# Mutating a helical minibinder against lactoylglutathione lyase

The surface covered on the target, lactoylglutathione lyase from Osteoglossocephalai, combined a hydrophobic patch of β-sheet, a loop rich in glycine and proline, and a short helix leading into the C-terminal tail. It offered both nonpolar side chains to pack against and exposed backbone for hydrogen bonding. All structures and effects on binding described here were computed, not measured.

Target sequence: MADRGLTDEAAAAACSEGHALTKDYMMQQTMLRVKDPAQSLSFYTRVLGMTLLQKLDFPSMRFTLYFLGYEDKSDIPADIKERTAWTFSRRGTLELTHNWGSELDETLSYHNGNLPPQGFGHIGIAVPDFSAACKVLEEEGATFVVDRGPGVEGGPVFIQDPDGYWIEIFNPSNMAASLLTP

Starting binder, 65 residues in three helices: GLEEKLEELFNYYVEALEKQGHTPEEIKILMQPLYFPILIYYANKAGYTAEEIEELVEYFAAKLN

The binder's first helix lay along target residues Val145 to Val152. Its second crossed the sheet at target Phe158 and Trp166 and reached the short helix, while its third met the tail. Each trial was compared with the parent, meaning the best design up to that point.

## Trial 1: Leu9→Phe + Pro33→Ser + Pro37→Asp + Ala50→Glu

Binder Leu9 rested against target Gly149 and Val152, Pro33 against target Phe158, Pro37 against target Pro156 and Ser178, and Ala50 against target Pro182. The predicted effect was strongly negative, and the variant could not be placed reliably on the target. Putting polar or charged groups at nonpolar contacts may have been costly, but no single mutation could be blamed.

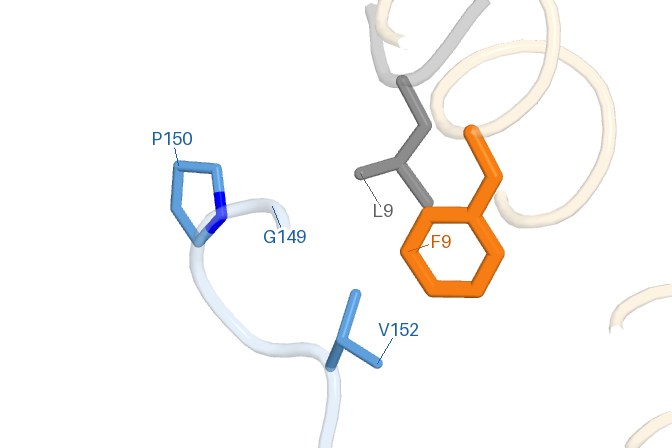
Leu9→Phe near target Gly149, Pro150 and Val152, with the old side chain in gray, the new one in orange and target residues in blue. Dashes in these pictures mark polar contacts in a single prediction; the text goes by what most predictions agree on, which may be fewer bonds.

## Trial 2: Ala50→Leu

Ala50, in the binder's third helix, touched Pro182 at the end of the target's tail. The leucine variant was predicted to bind more weakly, and its position on the target was uncertain. A methyl group may fit beside the proline ring where a longer side chain does not.

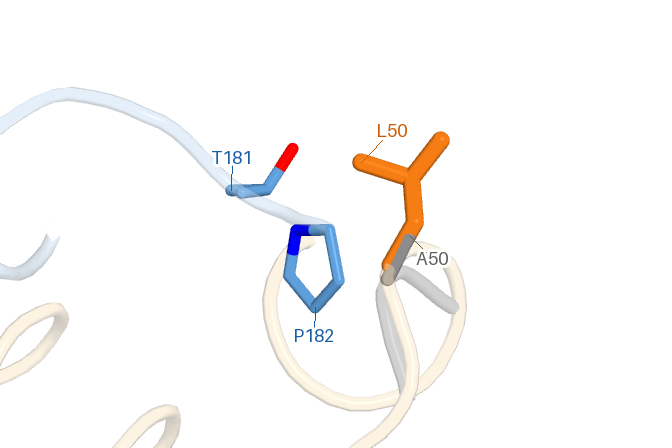
Ala50→Leu beside target Thr181 and Pro182.

## Trial 3: Ile38→Phe

From the second helix, binder Ile38 contacted Val152 in the target's glycine-rich loop. With phenylalanine, the design was predicted to bind far more weakly. No dependable binding geometry emerged, though a rigid aromatic ring could plausibly have crowded the loop.

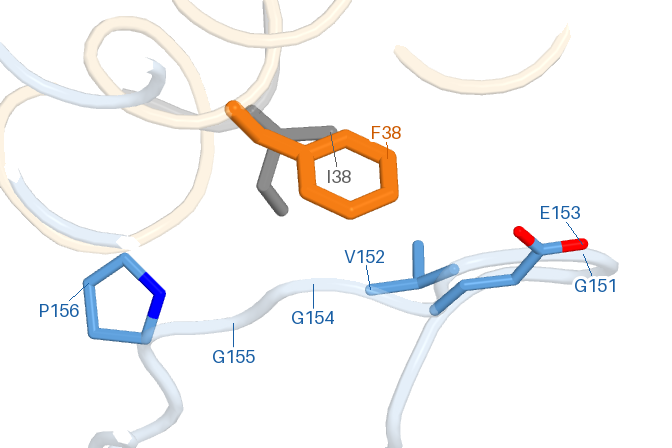
Ile38→Phe overlaid on the parent's pose, beside the target loop from Gly151 to Pro156.

## Trial 4: Leu9→Met + Leu34→Tyr + Tyr48→Lys + Ile53→Glu

Binder Leu9 met target Gly149 and Val152, while Leu34 sat on target Val145, Phe158 and Trp166. At the tail, binder Tyr48 only grazed target Pro182, and Ile53 lay against target Thr181 and Pro182. Together the mutations had a negative predicted effect and left the interface unresolved. A buried hydroxyl at position 34 or a charge at position 53 might have been responsible.

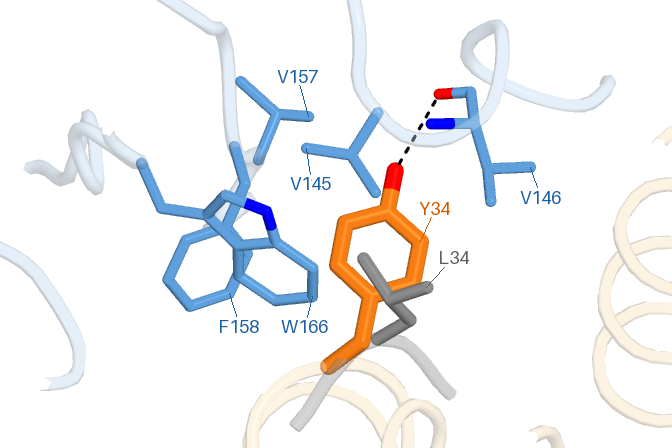
Leu34→Tyr among target Val145, Val146, Phe158 and Trp166.

## Trial 5: Leu34→Gly

This mutation removed the binder side chain that covered target Val145, Phe158 and Trp166. Weaker binding was predicted, with no trustworthy placement. Glycine probably left the hydrophobic patch unfilled, and its flexibility may also have loosened the second helix.

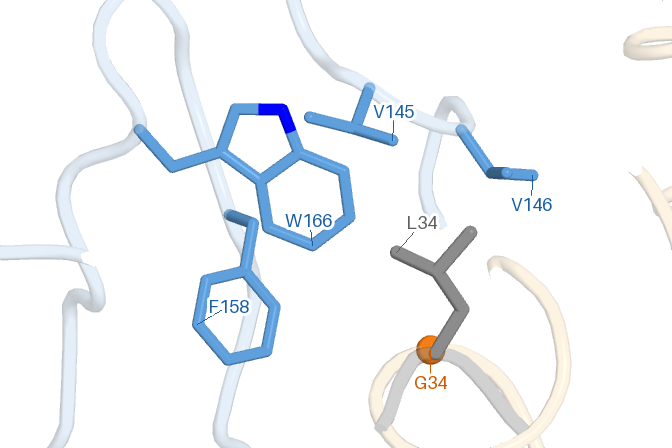
Leu34→Gly opposite target Val145, Val146, Phe158 and Trp166.

## Trial 6: Ala50→Val

Binder Ala50, which leaned on target Pro182, received a compact, branched side chain. The predicted effect was negative, and the new contacts could not be assigned. Since valine and leucine both fared worse than alanine, limited room was a reasonable explanation.

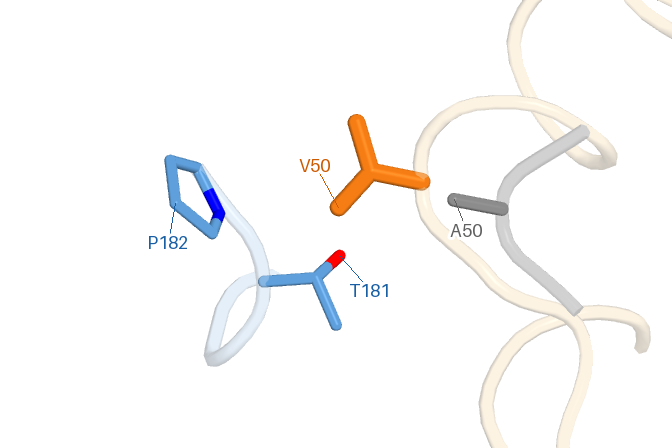
Ala50→Val next to target Thr181 and Pro182.

## Trial 7: Leu17→Met + Leu34→Phe + Tyr41→His + Ala50→Leu

Binder Leu17 touched target Val146, Leu34 covered the sheet patch, and Ala50 met the tail. Binder Tyr41 lay against target Gly154, Asn174, Ala177 and Ser178, with a backbone-to-backbone hydrogen bond to that alanine. The combination was predicted to bind much more weakly and had no well-defined orientation. Ala50→Leu had been unfavorable alone, and the larger loss here suggested that the other mutations added to the damage.

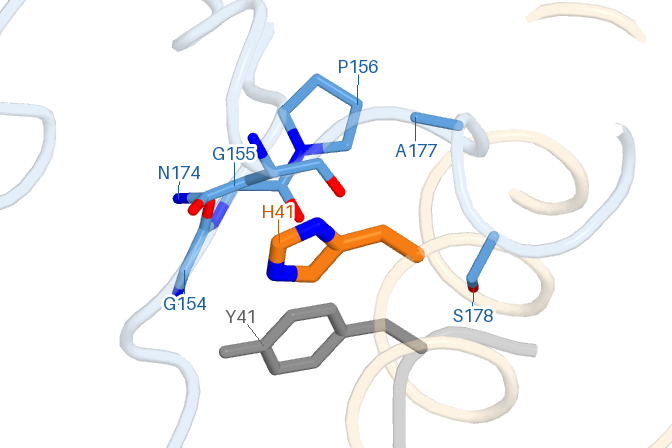
Tyr41→His with target Gly154, Asn174, Ala177 and Ser178.

## Trial 8: Ile40→Arg

Ile40, in the binder's second helix, contacted Ser178 in the target's short helix. The predicted effect was strongly positive, and this variant replaced the starting design as the parent.

Arg40 kept the contact with target Ser178 and extended to target Leu179, while binder Glu54 came to rest against target Thr181. Arginine probably suited this edge of the interface because its long aliphatic stem can pack against a surface while its charged tip stays in water.

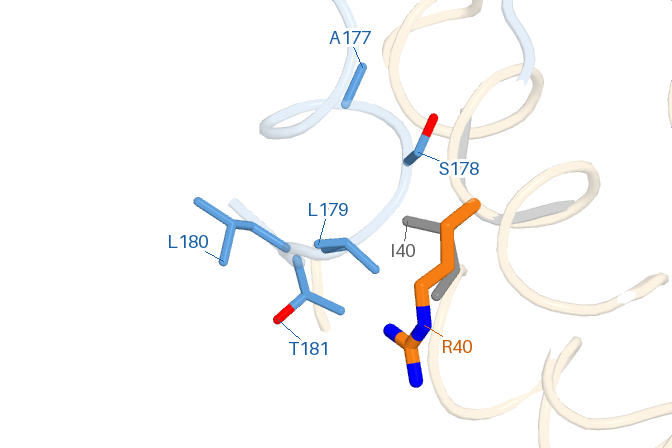
Ile40→Arg alongside target residues Ala177 to Thr181.

## Trial 9: Tyr35→Phe + Ile38→Gln + Tyr42→Lys + Ala61→Glu

Binder Ile38 and Tyr42 both touched target Val152, and the tyrosine also hydrogen-bonded to the backbone of target Gly151 and Glu153. Binder Tyr35 and Ala61 had no persistent target contacts. The variant was predicted to bind more tightly and became the parent, carrying all four mutations forward with Arg40.

Gln38 lay against target Val152 and Gly155 and hydrogen-bonded to the backbone of target Gly155 and Pro156. Lys42 kept only the bond to target Gly151, and Phe35 and Glu61 stayed off the interface. Binder Glu8, Leu34 and Tyr41 gained contacts with target Pro150, Val146 and Gly155, respectively, while binder Tyr12 and Tyr13 lost their hydrogen bonds to the target's backbone. Glutamine's amide seemed well matched to the loop's exposed peptide groups, although this trial did not isolate its contribution.

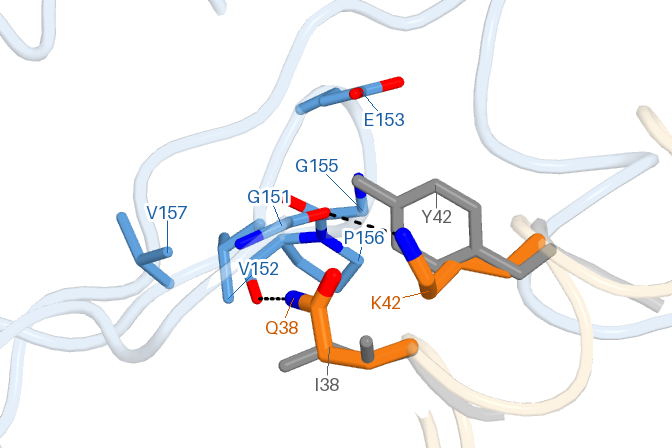
Ile38→Gln + Tyr42→Lys by target Gly151, Val152, Glu153, Gly155 and Pro156.

## Trial 10: Leu9→Tyr + Tyr13→His + Leu30→Lys + Tyr48→Phe

Binder Leu9 contacted target Gly149 and Val152, Tyr13 met target Val146, Leu30 bridged target Leu115 and Trp166, and Tyr48 brushed target Pro182. Far weaker binding was predicted, and the complex could not be modelled with confidence. Lysine's charge between hydrophobic target residues was one possible cause, and tyrosine's bulk against the loop another.

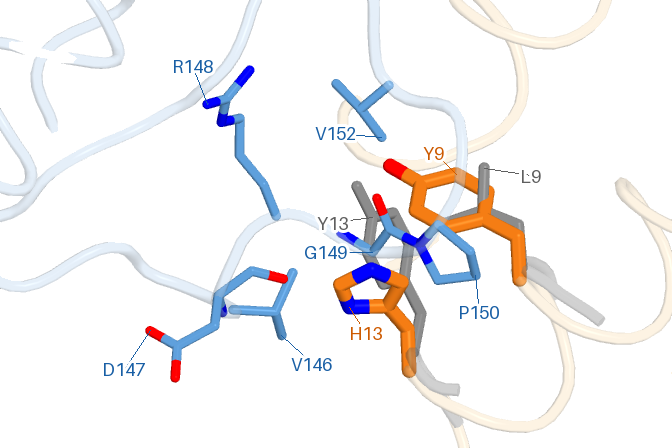
Leu9→Tyr + Tyr13→His superimposed on the parent's pose, near target Val146, Gly149, Pro150 and Val152.

## Trial 11: Gln38→Val

Binder Gln38 touched target Val152 and Gly155 and bonded to the backbone of target Gly155 and Pro156. Substituting valine had a negative predicted effect.

Val38 reached only target Val152. Binder Leu34 and Tyr41 lost target Val146 and Gly155, respectively, although binder Pro37 picked up target Ser178. This single mutation supported the idea that glutamine's reach and hydrogen bonds mattered.

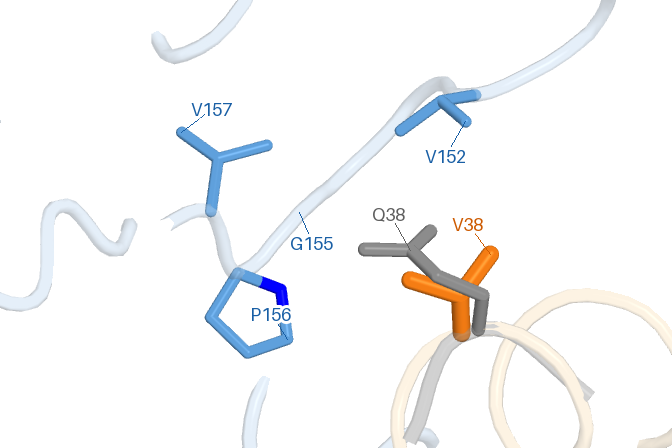
Gln38→Val facing target Val152, Gly155, Pro156 and Val157.

## Trial 12: Thr23→Ser

Thr23 sat in the loop between the binder's first two helices, with no lasting target contact. The predicted effect was about neutral, so the parent was kept. Serine did not engage the target either, which likely explained the result.

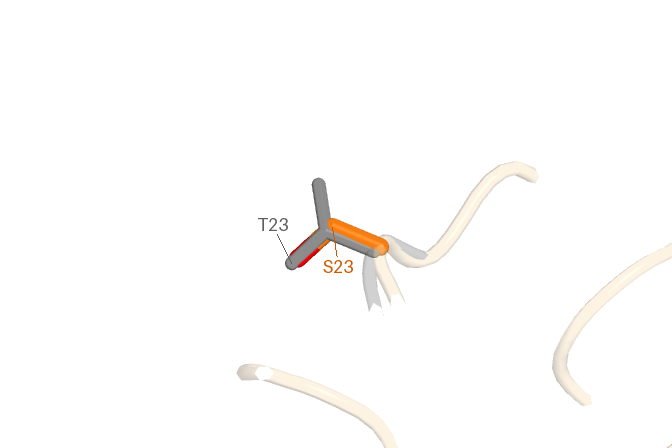
Thr23→Ser, with no target residue close enough to be drawn.

## Trial 13: Arg40→Ile

Binder Arg40, lying across target Ser178 and Leu179, was returned to its starting identity. This variant was predicted to bind more weakly.

Ile40 touched only target Ser178. Binder Gln38 and Tyr41 both lost contact with target Gly155, and the glutamine's hydrogen bond there shifted to target Gly154. Arginine's longer reach thus appeared to help in this background too.

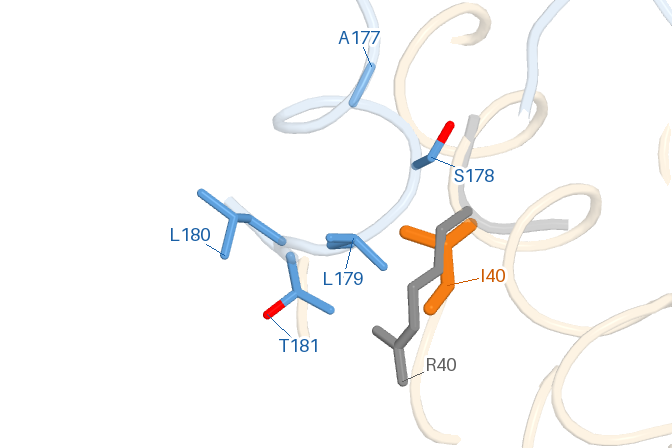
Arg40→Ile beside target residues Ala177 to Thr181.

## Trial 14: Glu26→Met + Tyr41→Leu + Asn44→Trp + Ile53→Tyr

Binder Glu26 touched target Leu115, and Ile53 lay on the tail. Binder Tyr41 spanned target Gly154, Gly155, Asn174 and Ala177, while Asn44 hydrogen-bonded to the backbone of target Ala177 and Leu180. The predicted effect was negative and large.

Leu41 contacted only target Glu153, and Trp44 met target Ala177 and Pro182 without the asparagine's hydrogen bonds. Tyr53 kept the tail contacts. Met26 added target Pro116, but binder Ile29 and Leu30 withdrew from that loop. New hydrogen bonds from binder Tyr12 and Gln38 to the backbone of target Asp147 and Glu153 did not compensate. Lost anchoring on the short helix was a likely cause, though the mutations were not tested separately.

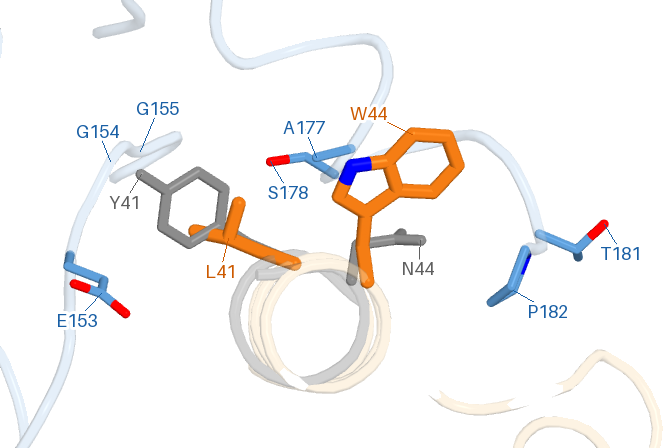
Tyr41→Leu + Asn44→Trp near target Glu153, Gly154, Gly155, Ala177 and Pro182.

## Trial 15: Glu8→Arg + Tyr13→His + Leu17→Tyr + Arg40→Glu

Binder Glu8 rested on target Pro150, Tyr13 and Leu17 shared target Val146, and Arg40 covered target Ser178 and Leu179. The variant was predicted to bind far more weakly, with no reliable arrangement on the target. Losing arginine probably contributed, but disturbed packing around target Val146 could also have mattered.

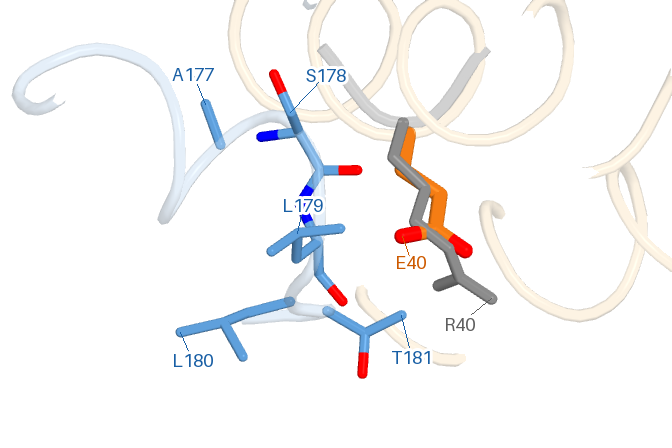
Arg40→Glu laid onto the parent's pose, next to target residues Ala177 to Thr181.

## The final design

The best design came from trial 9 and carried Tyr35→Phe + Ile38→Gln + Ile40→Arg + Tyr42→Lys + Ala61→Glu. It was predicted to bind far more tightly than the starting binder, with a confidently modelled interface.

Final sequence: GLEEKLEELFNYYVEALEKQGHTPEEIKILMQPLFFPQLRYKANKAGYTAEEIEELVEYFEAKLN

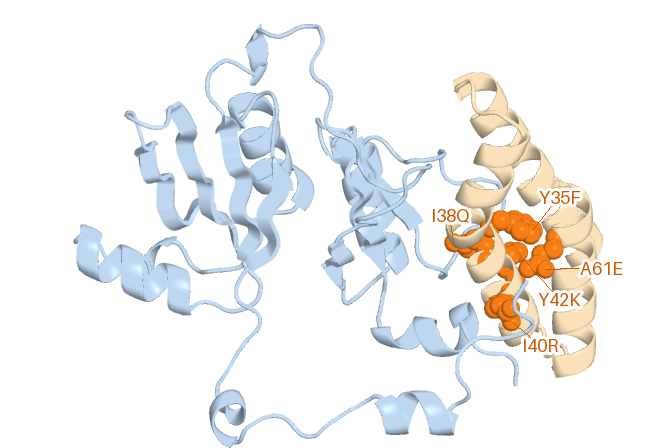
The final complex, with the target in pale blue, the binder in pale orange and the side chains that differ from the start as orange spheres.

## What this target wants from a binder

The predictions favored a hydrophobic center flanked by side chains that bond to the target's backbone. Binder Leu30, Pro33 and Leu34 covered the sheet around target Phe158 and Trp166, while binder Tyr13, Ala16 and Leu17 gathered around target Val146. At the glycine-rich loop, glutamine was preferred at binder position 38, apparently for its reach and amide group. At the short helix, arginine at binder position 40 had the clearest support. An aromatic Tyr41 and a hydrogen-bonding Asn44 also looked worth keeping in the binder, though that evidence came only from combined mutations.

The predictions disfavored phenylalanine or valine at binder position 38, removal of the Leu34 side chain, and larger replacements for Ala50 beside the tail. More tentatively, they argued against placing charges at the binder's nonpolar contacts, such as positions 30, 37 and 53.